# Substitutions in an antibody Fv against a winged helix-turn-helix regulator

The target was a winged helix-turn-helix transcriptional regulator from Eubacteriales.

Target sequence: MTQKNDFYDENAELLKALSNPTRLKIICLLSENKCNVVSIETSLGIKQSNISRQLFVLKSAGIVKGEREGNEIFYEIINEKVIRLVNCLEN

Starting Fv, numbered sequentially along each chain: VH: QVQLVQSGAEVKKPGASVKVSCKASGYTSTIFLIHWVRQAPGQRLEWMGWIWMAEGGARYSQKFQDRVTITRDTSTTTAYMELSSLRSEDTAVYYCALLSFRRGLGGRSIWGQGTMVTVSS VL: DIVMTQSPDSLAVSLGERATINCKSSQSLLSSTFNVNDLAWYQQKPGQPPNLLIYWASTRASGVPDRFSGSGSGTDFTLTISSLQAEDVAVYYCHQYYSPSYTFGGGTKVEIK

Co-folded model of the target and the binder:
Amino acid sequence: MTQKNDFYDENAELLKALSNPTRLKIICLLSENKCNVVSIETSLGIKQSNISRQLFVLKSAGIVKGEREGNEIFYEIINEKVIRLVNCLEN
Amino acid sequence: QVQLVQSGAEVKKPGASVKVSCKASGYTSTIFLIHWVRQAPGQRLEWMGWIWMAEGGARYSQKFQDRVTITRDTSTTTAYMELSSLRSEDTAVYYCALLSFRRGLGGRSIWGQGTMVTVSS
Amino acid sequence: DIVMTQSPDSLAVSLGERATINCKSSQSLLSSTFNVNDLAWYQQKPGQPPNLLIYWASTRASGVPDRFSGSGSGTDFTLTISSLQAEDVAVYYCHQYYSPSYTFGGGTKVEIK
Repeated sequence: MTQKNDFYDENAELLKALSNPTRLKIICLLSENKCNVVSIETSLGIKQSNISRQLFVLKSAGIVKGEREGNEIFYEIINEKVIRLVNCLEN
Repeated sequence: QVQLVQSGAEVKKPGASVKVSCKASGYTSTIFLIHWVRQAPGQRLEWMGWIWMAEGGARYSQKFQDRVTITRDTSTTTAYMELSSLRSEDTAVYYCALLSFRRGLGGRSIWGQGTMVTVSS
Repeated sequence: DIVMTQSPDSLAVSLGERATINCKSSQSLLSSTFNVNDLAWYQQKPGQPPNLLIYWASTRASGVPDRFSGSGSGTDFTLTISSLQAEDVAVYYCHQYYSPSYTFGGGTKVEIK
């Protein structure tokens, strides 16, 4: 039987995904407003190609999702723990 | 306690510009949005844009994007809204606000006292 | 932009009676991920900035009296003042924060009959 240590393994992966300054900036912003890549770029001053790479990491970690709204894809945080974690760091 | 304190009332002529300041006191972080919202006499609230205080990037409503510039100074934790090419229709109270409704947390709404801008010939 | 339509424009209610204010959005404000509506209600008195009453459509902000309640989902929302008090005379606004471009309703003026 394969035992999955979900609490430690999952939260370690979550913390790894957050342990990057650019990803933290993106998460803090998305905690306030969902944003497309262009809006993230203009808000944070980070190149779109870098944002796309970081969003891929965050999506793979189950932290954000993209949803199409009209002609654009908007990203939002889907992991409530991440929102609470960044709130602790900000305070 | 976080407070937003705005600059005083202004009287301007058509064609001029106005720059309204909004100082966030009681808050040492810059990881928050400041929104700008105006209200003409007897009219609804109109969202003009916001600024991400930490990095200084701003987003504008489509209505105002050609005439509004939102900036900030991190050393004083102050946001600025500048509206150019003023018209009589721009006569309004201009508010700055910290509006935060993070999923899984409580809601937060902190408003400046408002700045009356009167545009008259 | 998401259009927010309030009704009625004004409302006269006797002290101690119920006041009901409606707000419709041009599209759903329901976040499927968290199953909450991105809708707030504000009270504004003359010469003052708006004051938050309700967020997430039905969550009462801290310090707001129990007589204020919010309900609704999707596109149709209601603010209810169960027993109107003299200090409740104000203009009430709904506000959507579902879109990054915030919009507000046209307001409902509540008066004592």

Every structure and outcome here came from computational prediction, not from laboratory measurement.

## VH Asn31, Val55 and Asn102

The first variant, with asparagine in place of VH Ile31, valine in place of VH Glu55 and asparagine in place of VH Arg102, was predicted to engage the target less strongly than the starting template did. VH Arg102 had formed salt bridges with target Glu32 and Glu90, and VH Glu55 with target Lys25. All three vanished, and new hydrogen bonds from VH Asn102 apparently could not compensate.

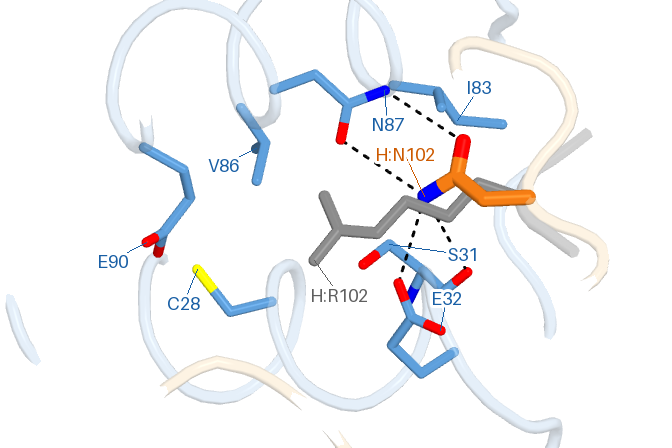
Asparagine in place of VH Arg102 near target Glu32 and Glu90, with the old side chain gray, the new one orange and target residues blue. These views use one predicted model apiece and draw its polar contacts as dashes; some don't hold up in repeat predictions, and the text doesn't count them.

## VH Ile29, Lys59 and Gln105

With isoleucine in place of VH Ser29, lysine in place of VH Arg59 and glutamine in place of VH Leu105, predicted affinity fell sharply. The leucine had rested against target Ile83, Arg84 and Asn87, whereas glutamine reached only Asn87. VH Lys59 also lost the arginine's hydrogen bond to target Ser39. Either loss could have mattered.

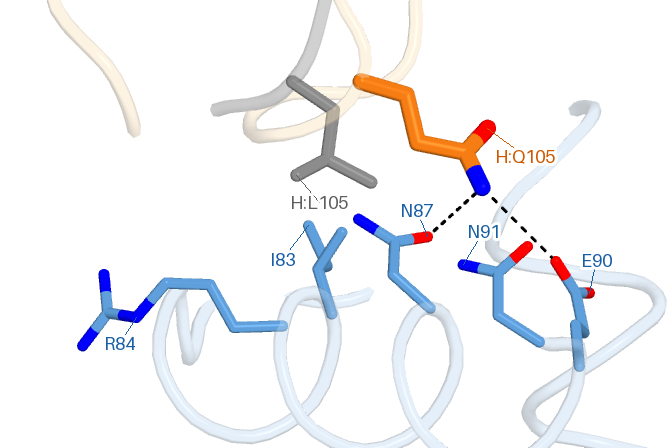
Glutamine in place of VH Leu105, with target Ile83, Arg84 and Asn87.

## VH Tyr102 and Gln103, VL Gly32

For tyrosine in place of VH Arg102, glutamine in place of VH Arg103 and glycine in place of VL Ser32, the modeled complex suggested much looser binding. Tyrosine still lay against target Ser31 and Ile83, but the two arginines' salt bridges to target Glu32, Glu90 and Glu76 were gone. Bulk seemed a poor substitute for charge beside these glutamates.

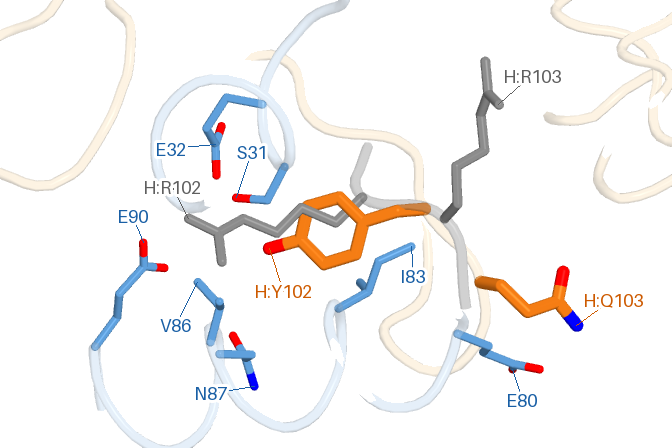
Tyrosine in place of VH Arg102 and glutamine in place of VH Arg103, near target Glu32, Glu80 and Glu90.

## VH Asp57 and Val102

With aspartate in place of VH Gly57 and valine in place of VH Arg102, computed binding strength shrank drastically. No reliable complex emerged, so new contacts were unknown. The glycine had made a backbone hydrogen bond with target Ser43, and valine could not supply the arginine's charge.

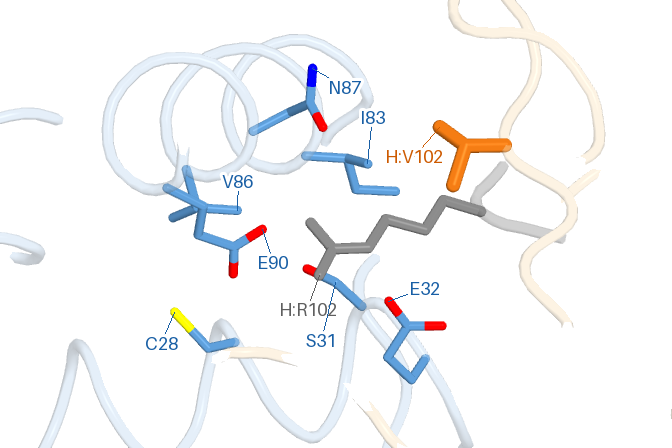
Valine in place of VH Arg102, overlaid on the template's pose near target Glu32 and Glu90.

## VH Tyr103 and VL Arg98

Swapped into the template, tyrosine in place of VH Arg103 and arginine in place of VL Tyr98 boosted predicted binding. The salt bridge to target Glu76 changed hands: VL Arg98 now supplied it, keeping a backbone hydrogen bond to target Lys34 despite their like charges. VH Tyr103 settled against target Glu80, plausibly adding contact while Glu76 stayed paired. This variant became the template.

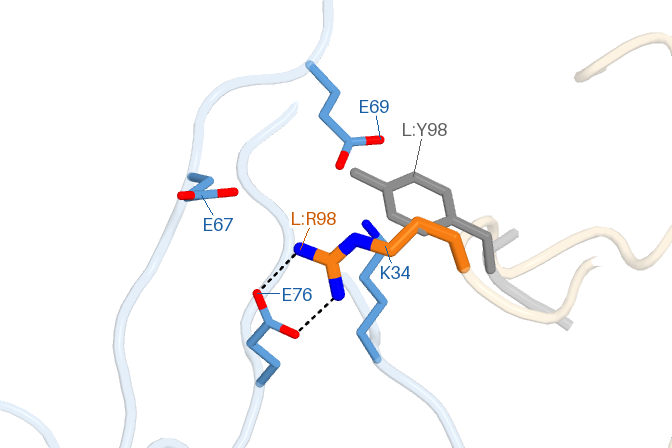
Arginine in place of VL Tyr98, with target Lys34 and Glu76.

## VH Gln50, VL Ser33 and Met100

The variant with glutamine in place of VH Trp50, serine in place of VL Thr33 and methionine in place of VL Pro100 was predicted to engage the target more strongly than the template did. Proline had touched target Lys34 and Phe74; the longer, flexible methionine also reached Cys35 and Ser39. VL Ser33 traded a hydrogen bond to target Lys65 for bonds to Glu76 and the Ile77 backbone. These gains apparently outweighed the tryptophan's lost packing on target Leu29 and Ser43. All three substitutions were carried forward.

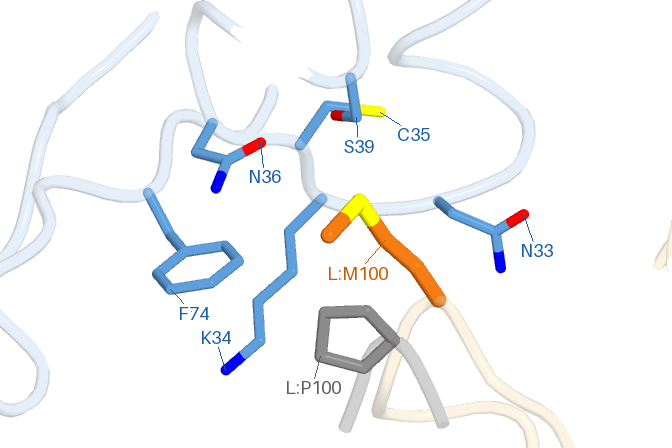
Methionine in place of VL Pro100, with target Lys34, Cys35, Ser39 and Phe74.

## VH Arg103, VL Arg36 and Ser100

Following arginine in place of VH Tyr103, arginine in place of VL Val36 and serine in place of VL Met100, predicted affinity decreased steeply. Of the methionine's four target partners, the small serine kept only Phe74, a likely cost. VH Arg103 gained a salt bridge to target Glu80 without rescuing the variant, and VL Arg36 found no stable partner.

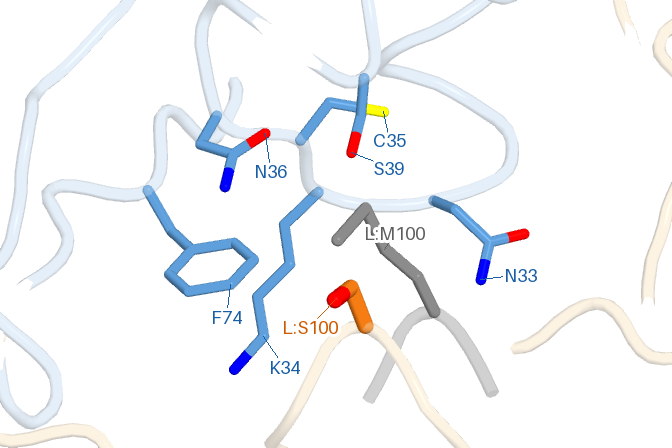
Serine in place of VL Met100, with target Lys34, Cys35, Ser39 and Phe74.

## VH Ala57 and VL Ser100

With alanine in place of VH Gly57 and serine in place of VL Met100, the model suggested far looser binding. The binder shifted, and alanine pressed against target Ser43. Serine hydrogen-bonded to target Asn33 and Glu69 but missed Cys35 and Ser39, while VH Ser100 lost its bond to target Glu32. Either substitution might have caused the shift.

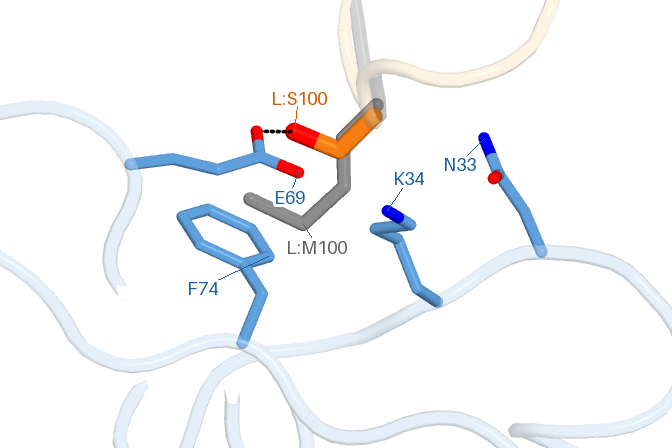
Serine in place of VL Met100 near target Asn33, Glu69 and Phe74, with the old binder overlaid on the new pose.

## VL Asn34 and Phe97

For the variant with asparagine in place of VL Phe34 and phenylalanine in place of VL Tyr97, predicted binding held roughly steady. The ring at VL 34 had covered target Ile77 through Glu80, plus Ile83; asparagine offered just a hydrogen bond to the Ile77 backbone. VL Phe97 lost a bond to target Asn33, but VH Gln50 gained one, and VH Gly57 bonded to target Ser43 again, perhaps balancing the losses. The template stayed unchanged.

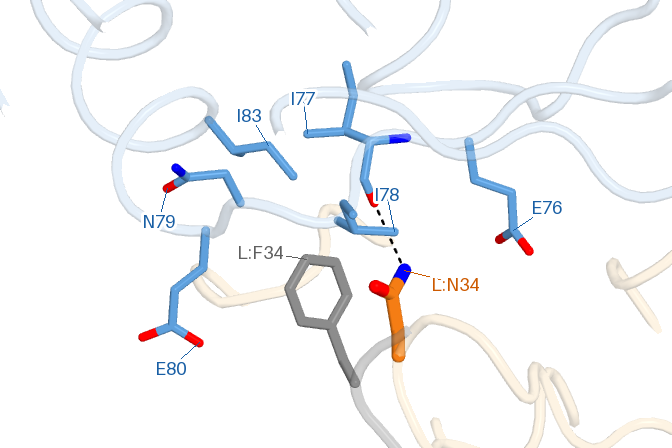
Asparagine in place of VL Phe34, with target Ile77, Ile78 and Glu80.

## VH Leu57 and VL Val32

Introduced together, leucine in place of VH Gly57 and valine in place of VL Ser32 severely impaired modeled binding. Leucine lay against target Ser43 and Leu44, and VH Glu55 lost its own contact with Leu44, hinting at crowding. Valine, lacking a hydroxyl, gave up the serine's hydrogen bond to target Lys65.

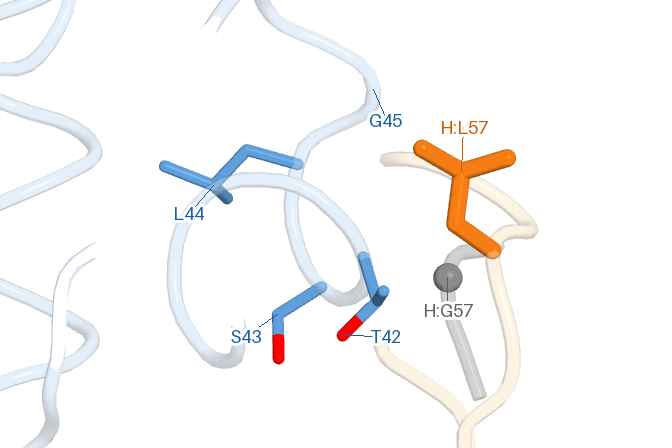
Leucine in place of VH Gly57, with target Ser43 and Leu44.

## VH Asp33 and Leu57, VL Asn33

The variant with aspartate in place of VH Leu33, leucine in place of VH Gly57 and asparagine in place of VL Ser33 was predicted to engage the target far less strongly than the template did. Its placement was too uncertain to read contacts. VH Leu33 had sat against target Glu32, which might repel an aspartate, and VL Ser33's hydrogen bonds were also at stake.

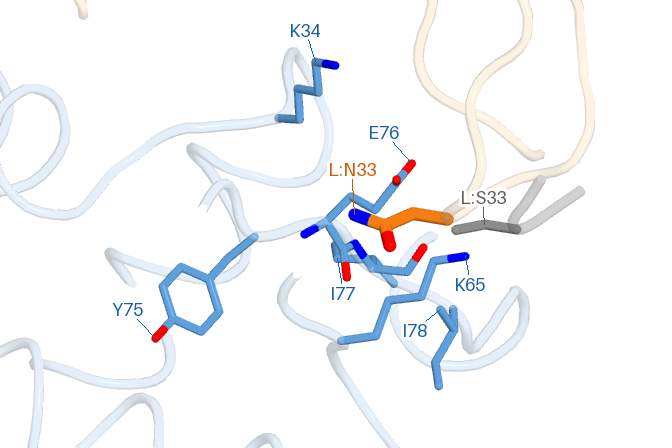
Asparagine in place of VL Ser33, overlaid on the template's pose near target Glu76, Ile77 and Ile78.

## VH Leu30, VL Met31 and Lys36

Following leucine in place of VH Thr30, methionine in place of VL Ser31 and lysine in place of VL Val36, predicted affinity increased. Only the methionine touched the target consistently, packing against Glu76 where serine had hydrogen-bonded. Elsewhere, VH Ile31 regained target Cys28, VH Leu105 regained target Ile83, and VH Gly57 bonded to target Ser43 again. The contacts did not reveal which substitution helped. This variant became the template.

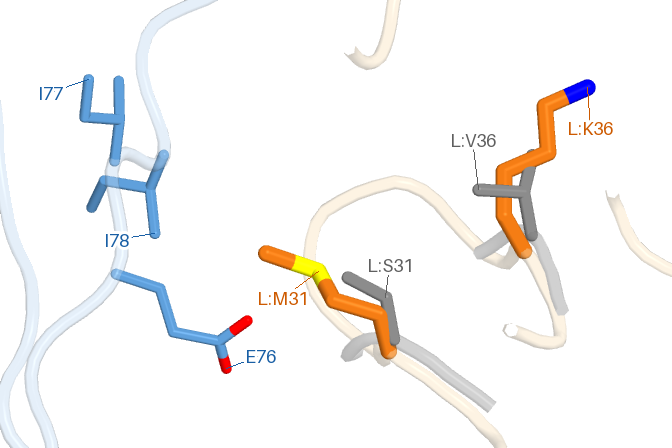
Methionine in place of VL Ser31 and lysine in place of VL Val36, with target Glu76, Ile77 and Ile78.

## VH Phe55 and Ser102, VL His31

With phenylalanine in place of VH Glu55, serine in place of VH Arg102 and histidine in place of VL Met31, the modeled complex suggested much weaker binding. Phenylalanine spread across target Cys28, Leu29, Ser43 and Leu44, and histidine hydrogen-bonded to target Glu76. Yet the salt bridges to target Lys25, Glu32 and Glu90 disappeared, which probably cost more.

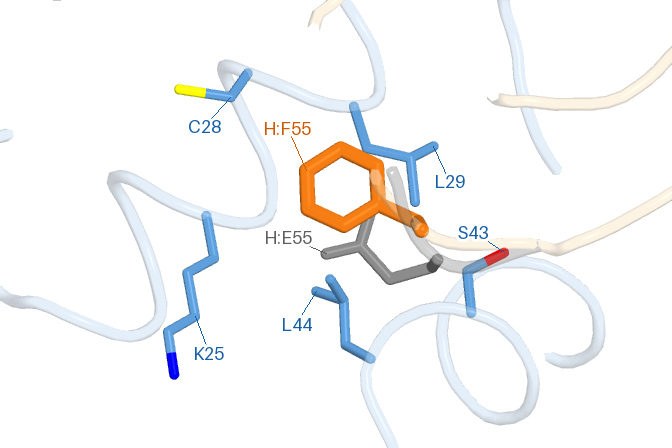
Phenylalanine in place of VH Glu55 near target Lys25, Leu29 and Leu44, with the old binder overlaid on the new pose.

## VH Asp28 and Lys57

For aspartate in place of VH Thr28 and lysine in place of VH Gly57, computed binding strength shrank sharply, and no dependable pose was found. Lysine may not have fitted where glycine met the target Ser43 backbone. The threonine had grazed target Glu90, so the aspartate's charge was another suspect.

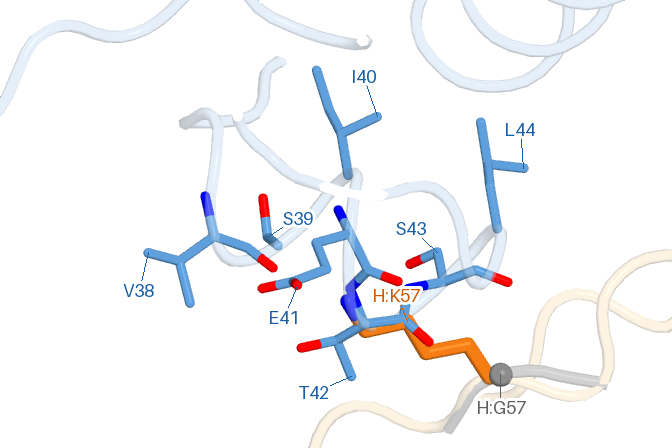
Lysine in place of VH Gly57, overlaid on the template's pose near target Thr42, Ser43 and Leu44.

## VH Ser105 and VL Leu34

Swapped into the template, serine in place of VH Leu105 and leucine in place of VL Phe34 impaired predicted binding. Serine hydrogen-bonded to target Asn87, and leucine kept only target Glu80. Both lost target Ile83, as did VH Arg102, uncovering a hydrophobic side chain. Since VL Phe34 had been replaced earlier without net cost, VH Ser105 seemed the likelier cause.

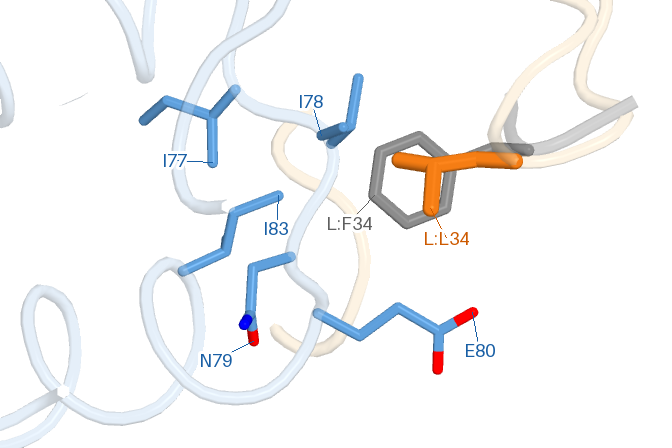
Leucine in place of VL Phe34, with target Ile78, Glu80 and Ile83.

## VH Arg101 and VL Lys32

The variant with arginine in place of VH Phe101 and lysine in place of VL Ser32 was predicted to engage the target much less strongly, with no trustworthy pose. The phenylalanine had only brushed target Glu32 and the serine had no lasting partner, so contacts did not explain the result.

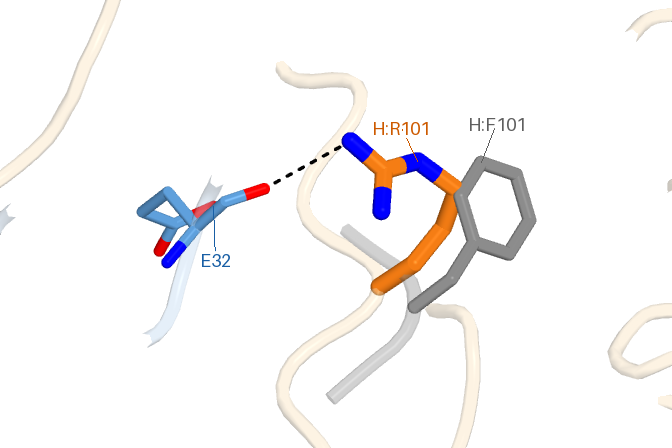
Arginine in place of VH Phe101, with target Glu32.

## VH Tyr31 and His100, VL Glu98

Following tyrosine in place of VH Ile31, histidine in place of VH Ser100 and glutamate in place of VL Arg98, predicted affinity dropped steeply. Glutamate paired with target Lys34 but abandoned Glu76 and approached the like-charged Glu69. Tyrosine lost target Cys28. Histidine packed against target Glu32, possibly displacing VH Arg102, whose salt bridge there broke.

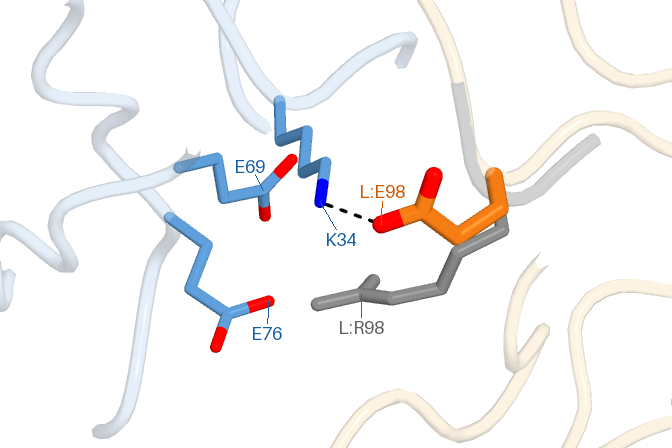
Glutamate in place of VL Arg98, with target Lys34, Glu69 and Glu76.

## The final design and what the target favored

The best design was the last template, carrying VH Leu30, Gln50 and Tyr103 with VL Met31, Ser33, Lys36, Arg98 and Met100. It was predicted to bind far better than the starting Fv, with a confidently modeled interface.

Final sequence: VH: QVQLVQSGAEVKKPGASVKVSCKASGYTSLIFLIHWVRQAPGQRLEWMGQIWMAEGGARYSQKFQDRVTITRDTSTTTAYMELSSLRSEDTAVYYCALLSFRYGLGGRSIWGQGTMVTVSS VL: DIVMTQSPDSLAVSLGERATINCKSSQSLLMSSFNKNDLAWYQQKPGQPPNLLIYWASTRASGVPDRFSGSGSGTDFTLTISSLQAEDVAVYYCHQYRSMSYTFGGGTKVEIK

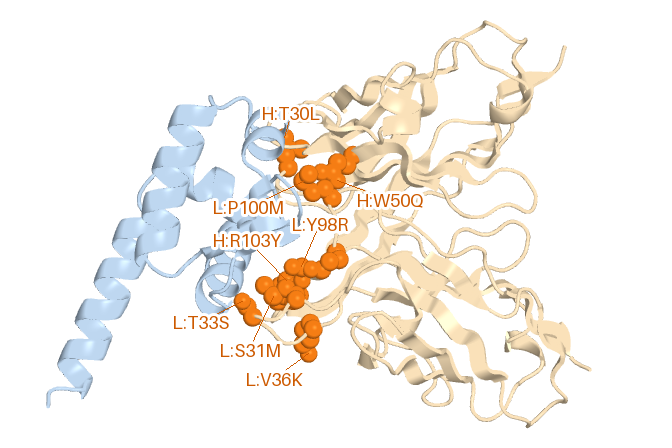
The final complex, with the target pale blue, the binder pale orange and side chains that differ from the start as orange spheres.

Substitutions always came in groups, so each position's role remained an inference. The predictions favored well-placed charges: arginine at VH 102 between target Glu32 and Glu90, glutamate at VH 55 facing target Lys25, and arginine at VL 98 reaching target Glu76. Every variant lacking VH Arg102 fared worse.

They also favored nonpolar packing from VH Trp52 on target Cys28 and Leu29, VH Ile31 on target Cys28, VH Leu105 on target Ile83, and VL Met100 across target Cys35 and Phe74. Small residues seemed to suit VH 57, where glycine met the target Ser43 backbone, and VH 100, where serine bonded to target Glu32. The aromatic rings at VH 50 and VL 34 appeared replaceable.

The predictions argued against any side chain at VH 57, acidic residues near the target's glutamates, and trading established salt bridges or hydrophobic packing for new hydrogen bonds at VH 102, VH 105 or VL 100.